# Designing a minibinder against a DUF3303 protein

A binder for this site has to cover aromatic and other hydrophobic side chains on a helix, meet the polar groups of an adjacent strand, and cope with nearby charges of both signs. The target is the DUF3303 domain-containing protein from Geodermatophilus obscurus, and the binder is a helical miniprotein of 68 residues. Every structure and binding effect described here is computed rather than measured.

Target sequence: MEYVALLKFRPSLSPQERDAALMRRASWRYPDGVEVATEYWPLSAEYQVVTAVSADSFAPIMEIVFEWNDVFDISVFPAVSAEEGLRVGPEVFGRLPRMQQPAG

Starting binder: SLEEDLAELPPEDRVIYLGFLEQVQQIARDGDEGARELLREMAEQDYSAHVKRAKMFNFLVRYRRSQQ

Predicted starting complex, target first:
Amino acid sequence: MEYVALLKFRPSLSPQERDAALMRRASWRYPDGVEVATEYWPLSAEYQVVTAVSADSFAPIMEIVFEWNDVFDISVFPAVSAEEGLRVGPEVFGRLPRMQQPAG
Amino acid sequence: SLEEDLAELPPEDRVIYLGFLEQVQQIARDGDEGARELLREMAEQDYSAHVKRAKMFNFLVRYRRSQQ
């Protein structure tokens, strides 16, 4: 399953705490079972990290969130790529298609 | 139905799903309007189990932080 995560620094963080989070990211690695498609740090007041990842189970996604929830407000969304979305059709857009192995 | 939702998920994720559902249901029984709205939405909308799980997870993460 593919996921998009949106991460925004918690409003209570000081500039020093934000700098410490950057240092912590430098030594941190994604959990086993997570494949990272992309990670961007938008130059924005709204979100500081946007990432797209995939995993076969939800547990490693929860590990990411629990590890960083002290610093960020995090939302996790199941997602499809544009290619997959076009294959399964627009009527399921905004909902996850029931992702079984398609016949053909 | 719950059986159909669990069938969409890998076996290890079924335990996670049921745990989230129990927690959201308990919060709703305690009077939380956000939890009641989430349960109603999941019952009324044709969401996949993956969408339902993520909605419950995002809700529970925010709820627990608000209790600290």

Each candidate is made from, and compared with, the best design so far, called the reference. Substitutions are always in the binder, and they carry forward only when a candidate ranks higher.

## Candidate 1: Arg65Asn

Arg65, in the binder's fourth helix, forms a salt bridge with target Asp73 and hydrogen bonds to Asn69 and the Phe72 backbone, while lying against target Arg10. With asparagine here, the candidate ranks higher and becomes the reference. Asn65 keeps only the Asn69 bond, so relief from repulsion between the two arginines probably outweighs the lost contacts.

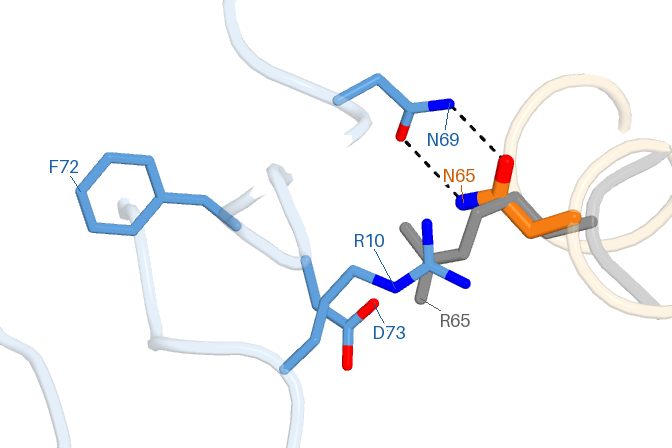
Arg65Asn, with the old side chain gray, the new one orange, and target Arg10, Asn69, Phe72 and Asp73 blue. Each close-up shows one of several predicted models, with close polar atoms joined by dashes; the text goes by what most predictions agree on, which may be fewer bonds.

## Candidate 2: Tyr47Leu and Asn58Val

Loop residue Tyr47 rests on target Pro97. Asn58, in helix 4, touches target Ser75 and hydrogen bonds to the Val76 backbone. Computed binding goes down sharply, and no reliable pose emerges. Valine's side chain cannot make that bond, but either substitution could be responsible.

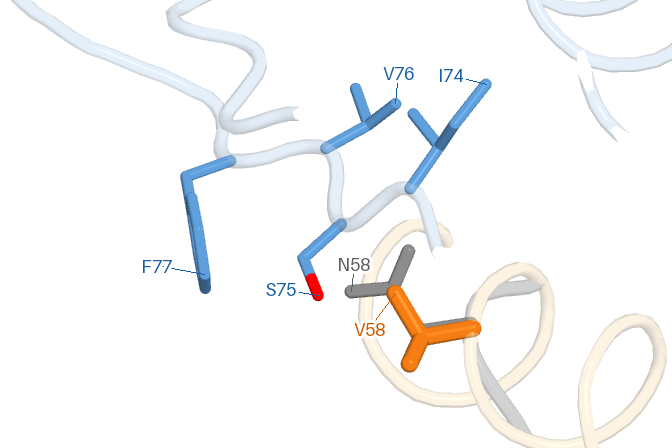
Asn58Val overlaid on the reference pose, beside target Ser75 and Val76.

## Candidate 3: Asp46Pro

Asp46, in the same loop, only grazes target Gly94, Arg95 and Leu96. The ranking is essentially unchanged, so aspartate stays. Proline settles against target Arg95, a contact that apparently adds little.

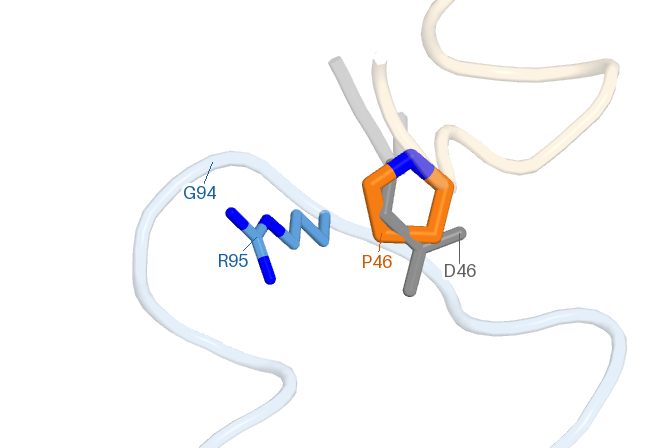
Asp46Pro near target Gly94 and Arg95.

## Candidate 4: Glu37Asp, Met42Leu and Arg53Met

Glu37 and Met42, in helix 3, have no lasting target contact. Arg53, in helix 4, hydrogen bonds to target Tyr3 and leans on Phe58. Computed binding goes up, and all three substitutions enter the reference.

Met53 keeps the Phe58 contact without the Tyr3 bond, positions 37 and 42 stay off the interface, and binder Asp13 gains a hydrogen bond to target Ser57. An uncharged side chain may suit the aromatic ring better, though no single substitution can take the credit.

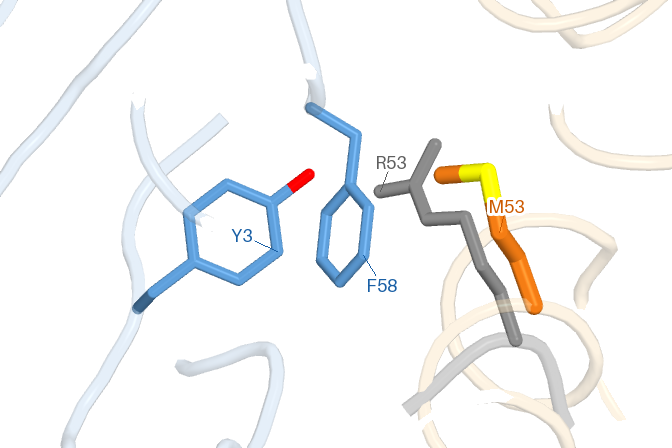
Arg53Met with target Tyr3 and Phe58.

## Candidate 5: Gln23Met

Gln23 sits in helix 2 without a consistent partner on the target. The methionine version ranks far lower and cannot be placed with confidence. Interface contacts do not explain this result.

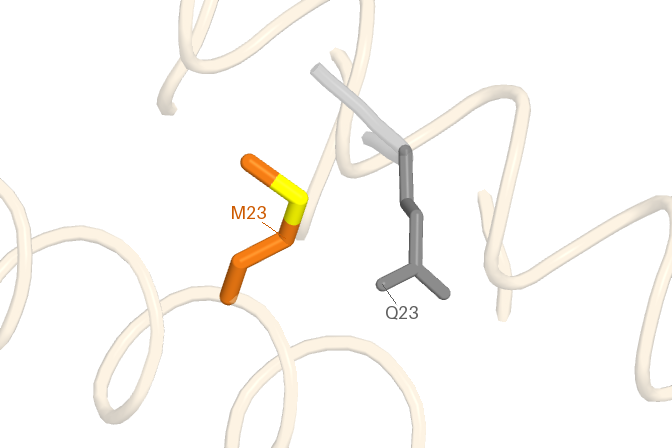
Gln23Met overlaid on the reference pose, with no target residue close enough to draw.

## Candidate 6: Phe57Ile and Asn58Ile

From helix 4, Phe57 nestles among target Phe58, Met62, Val65 and Phe66, while binder Asn58 holds the strand at Ser75 and Val76. Replacing both sends computed binding far down and leaves the pose uncertain. Losing the ring, losing the backbone hydrogen bond and putting two β-branched residues in a helix could all contribute.

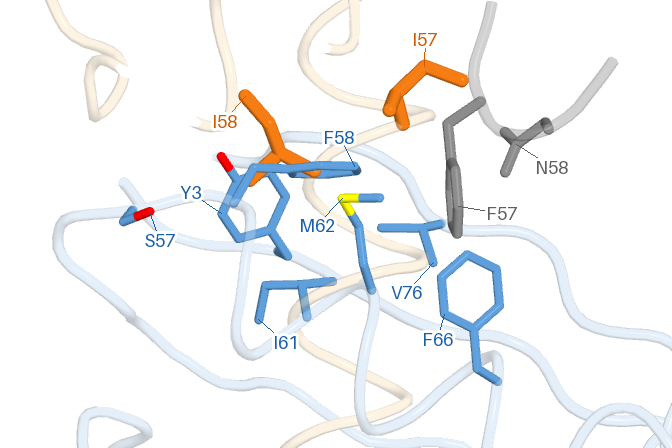
Phe57Ile and Asn58Ile overlaid on the reference pose, near target Phe58, Met62, Phe66 and Val76.

## Candidate 7: Asn58Leu

Here Asn58, with its bond to the backbone of target Val76, is replaced alone. The candidate ranks much lower, with no dependable pose. Leucine is similar in size and favors helices, which points to the missing amide as the likely cause.

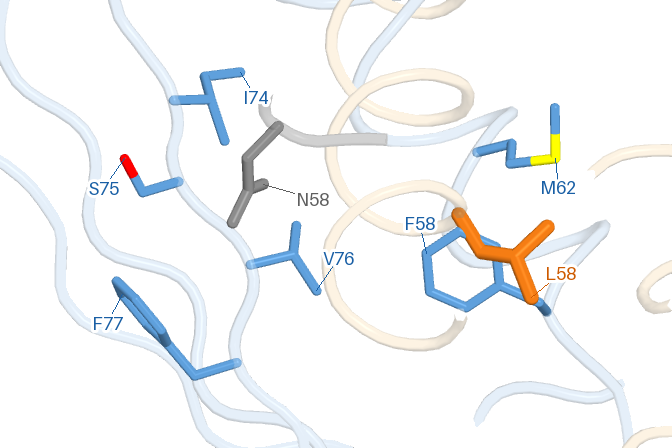
Asn58Leu overlaid on the reference pose, alongside target Ile74, Ser75, Val76 and Phe77.

## Candidate 8: Phe20Met, Asp46Lys and Met53Arg

Phe20, in helix 2, covers target Phe58 and Met62. Asp46 brushes target Arg95, and Met53 touches target Phe58. Computed binding goes down steeply.

Met20 keeps both partners, Lys46 stays marginal, and Arg53 regains the bond to target Tyr3. Elsewhere, binder Val51 gains contact with Pro78, but binder Asp13 loses its Ser57 bond, Ile16 its Phe58 contact and His50 its Pro78 contact. The lost ring or the added positive charge may unsettle the fit, but their effects cannot be separated.

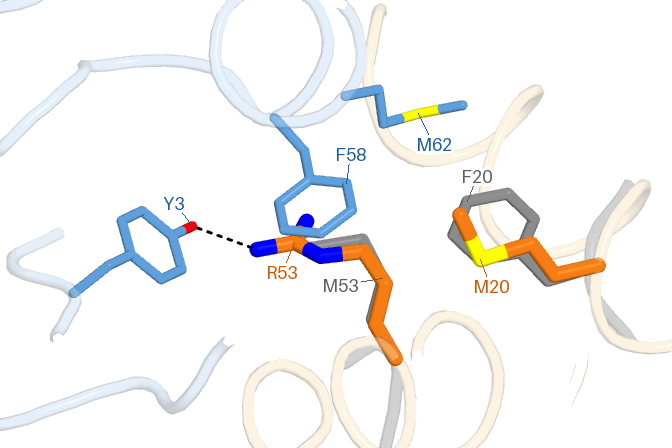
Phe20Met and Met53Arg with target Tyr3, Phe58 and Met62.

## Candidate 9: Glu8Leu, Pro10Arg and Asp13Tyr

Glu8, in helix 1, has no regular target contact, and loop residue Pro10 skims target Asp56. Asp13, in helix 2, hydrogen bonds to target Ser57 and the Phe58 backbone. This combination ranks far lower and yields no trustworthy pose. Aspartate suits the exposed backbone NH groups at the start of a target helix, so its loss is a plausible cause, though not an isolated one.

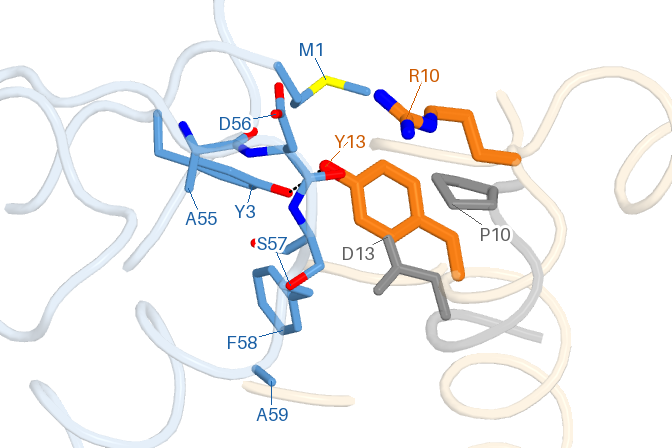
Asp13Tyr and Pro10Arg near target Asp56, Ser57 and Phe58.

## Candidate 10: Val51Gln, Met53Gln and Arg62Glu

Along helix 4, Val51 lightly touches target Pro78, Met53 lies on target Phe58, and Arg62 just reaches target Ser75. Computed binding holds about level, and the reference stands. Gln51 sits more firmly on Pro78, Gln53 still meets Phe58, and Glu62 has no stable partner. Position 53 may not need methionine specifically, although opposing effects could be cancelling.

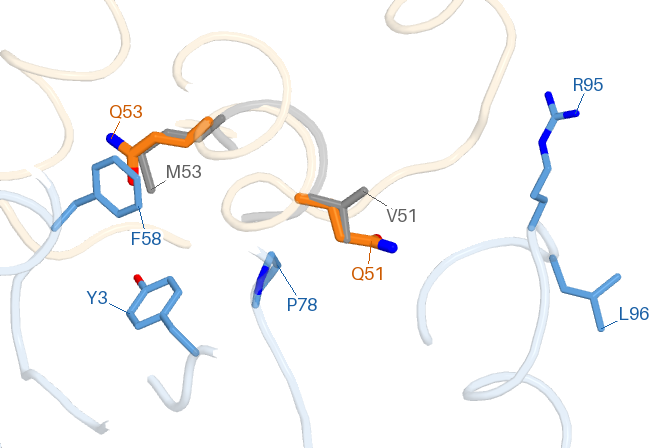
Val51Gln and Met53Gln with target Phe58, Pro78 and Arg95.

## Candidate 11: Ser48Leu

Ser48, in the loop before helix 4, makes no persistent target contact. Leucine ranks much lower, and its pose is unresolved. The contacts offer no explanation, though serine often caps a helix and might support the binder's own fold.

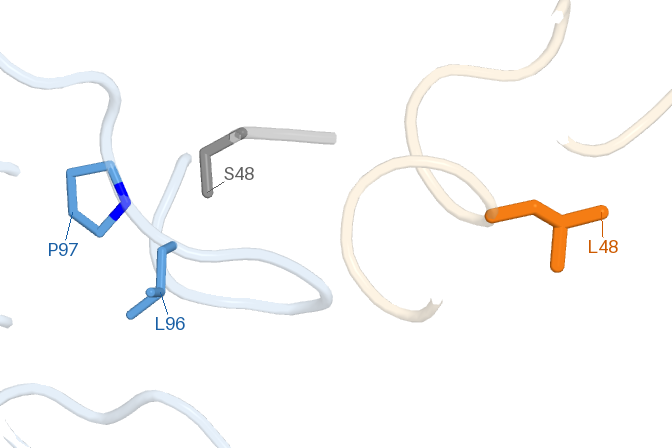
Ser48Leu overlaid on the reference pose, near target Leu96 and Pro97.

## Candidate 12: Phe57Asp

This substitution replaces the ring that contacts target Phe58, Met62, Val65 and Phe66. Computed binding goes far down, with no convincing placement. The likely reason is that a short, charged side chain cannot cover this hydrophobic patch and is costly to strip of water.

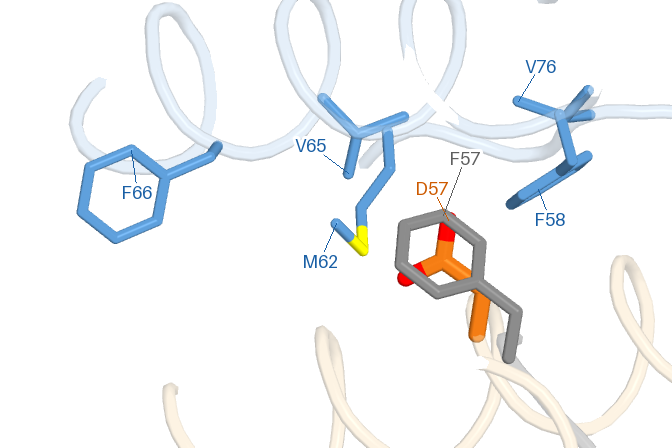
Phe57Asp with target Phe58, Met62, Val65 and Phe66.

## Candidate 13: Asn58Trp

Asn58 fits against target Ser75 and Val76, bonding to the latter's backbone. With tryptophan, the design ranks far lower. The indole touches target Phe77 instead, and the original contacts disappear. As with leucine, hydrophobic bulk seems unable to replace the backbone hydrogen bond.

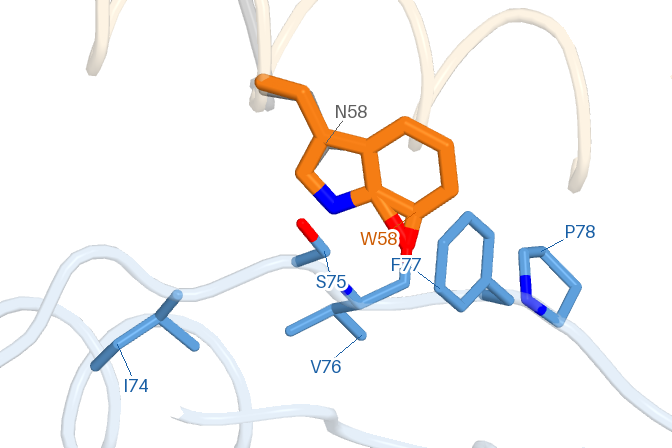
Asn58Trp beside target Ser75, Val76 and Phe77.

## Candidate 14: Val51Leu

Val51 makes glancing contact with target Pro78. Leucine roughly ties with the reference and is not kept. It lies against Pro78 while binder Ala54 loses its contact there, so one interaction may simply replace another.

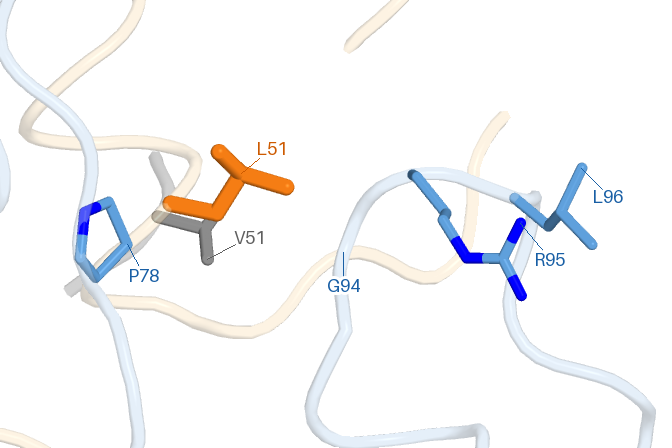
Val51Leu near target Pro78 and Arg95.

## Candidate 15: Ala54Glu

Ala54, in helix 4, sets its methyl group against target Pro78. Glutamate takes computed binding down by a wide margin. It reaches both Val76 and Pro78, while binder Ile16 loses contact with target Phe58. A larger, charged group probably fits poorly in this tight, largely nonpolar space.

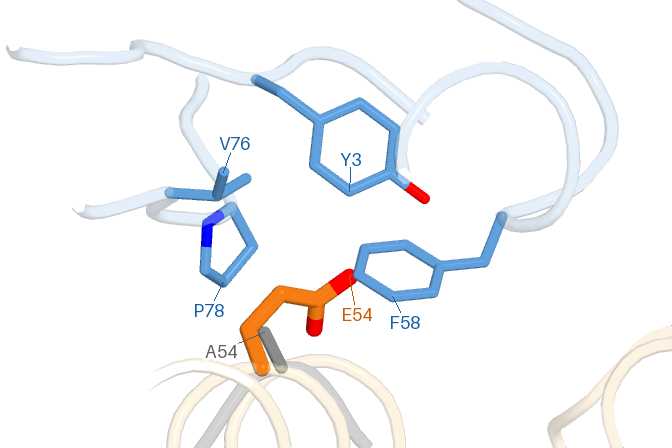
Ala54Glu with target Phe58, Val76 and Pro78.

## Candidate 16: Pro10His and Asn65Glu

Pro10 grazes target Asp56, and Asn65 hydrogen bonds to target Asn69. The pair ranks lower. His10 remains peripheral. Glu65 keeps the Asn69 bond and gains a salt bridge with target Arg10, but sits near the negative Asp73. Either charge at position 65 appears to meet a repelling neighbor, although histidine may share the blame.

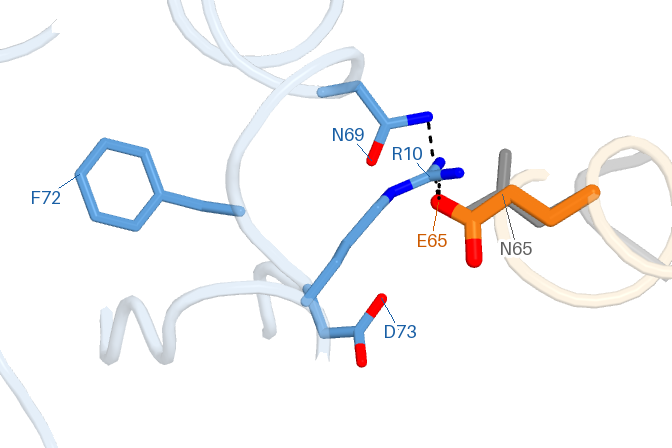
Asn65Glu among target Arg10, Asn69 and Asp73.

## Candidate 17: Asp13Ser and Asn65Arg

Asp13 bonds to target Ser57 and the Phe58 backbone, and Asn65 to target Asn69. Computed binding goes down heavily, and no pose is well supported. Arginine has already ranked below asparagine here, and removing the Asp13 carboxylate may compound the loss.

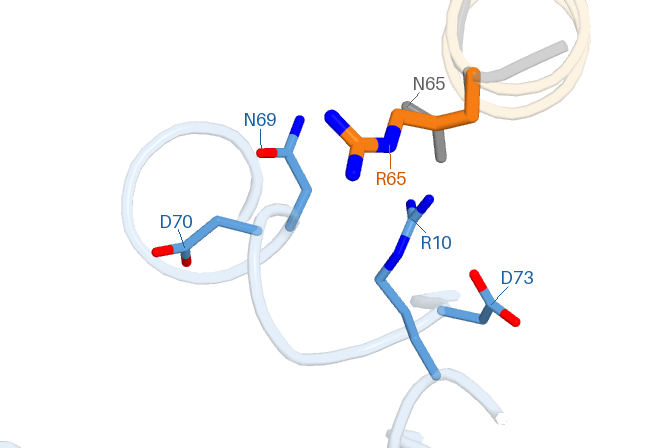
Asn65Arg with target Arg10, Asn69, Asp70 and Asp73.

## Candidate 18: Pro10Asn and Val51Gln

Pro10 and Val51 make only faint contact with target Asp56 and Pro78, respectively. This candidate ranks higher, and both substitutions are kept.

Asn10 hydrogen bonds to the Asp56 backbone, while Gln51 rests on Pro78 and bonds to the backbone of target Arg95. Binder Asp13 gives up its Ser57 bond and its packing against Phe58, and binder Ala54 leaves Pro78. The new backbone bonds plausibly outweigh these losses. Neither substitution is tested alone, and Gln51 is also part of candidate 10, which only ties.

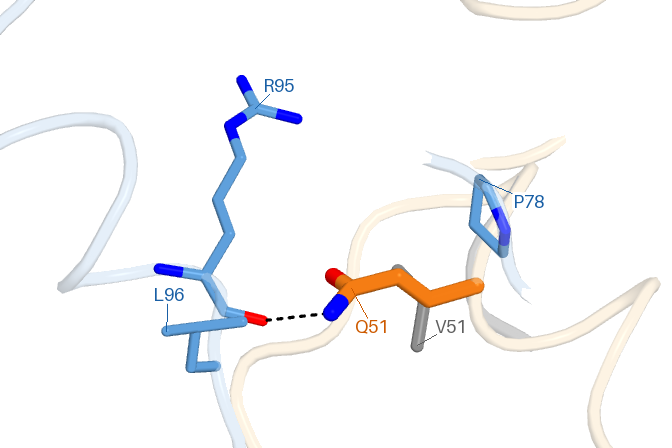
Val51Gln with target Pro78, Arg95 and Leu96.

## The resulting design

Candidate 18 is the best overall and ranks far higher than the start, with a confidently predicted interface. It carries Pro10Asn, Glu37Asp, Met42Leu, Val51Gln, Arg53Met and Arg65Asn.

Final binder: SLEEDLAELNPEDRVIYLGFLEQVQQIARDGDEGARDLLRELAEQDYSAHQKMAKMFNFLVRYRNSQQ

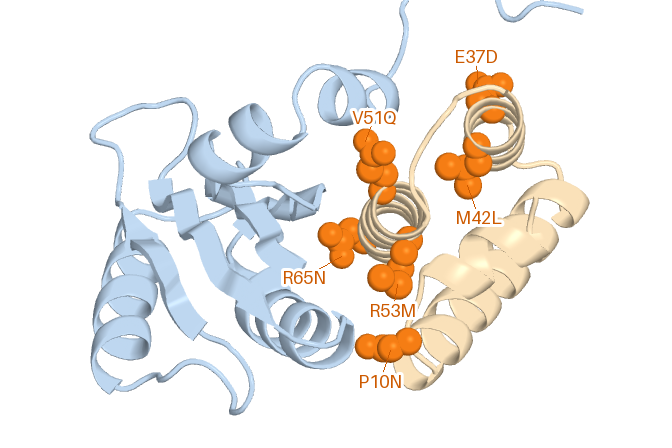
The final complex, with the target pale blue, the binder pale orange and the side chains that differ from the start as orange spheres.

## What this target wants from a binder

The predictions favor a hydrophobic center surrounded by well-placed hydrogen bonds. Binder Phe57, with Ile16, Phe20, Met53 and Val61, covers the target helix bearing Phe58, Met62, Val65 and Phe66. The higher-ranking designs keep aromatic rings at 20 and 57 and a small residue at 54.

Around that center, the predictions favor polar side chains that reach the target's backbone. Binder Asn58, bonded to Val76, has the clearest support, while the evidence for Asp13, Asn10 and Gln51 comes from combined substitutions. At binder position 65, a neutral amide appears to suit the opposing charges of target Arg10 and Asp73.

The computed results argue against hydrophobic replacements at binder position 58, acidic residues at 54 or 57, and probably either charge at 65. They also favor keeping Gln23 and Ser48, where the replacements tried are very costly even though neither residue consistently touches the target.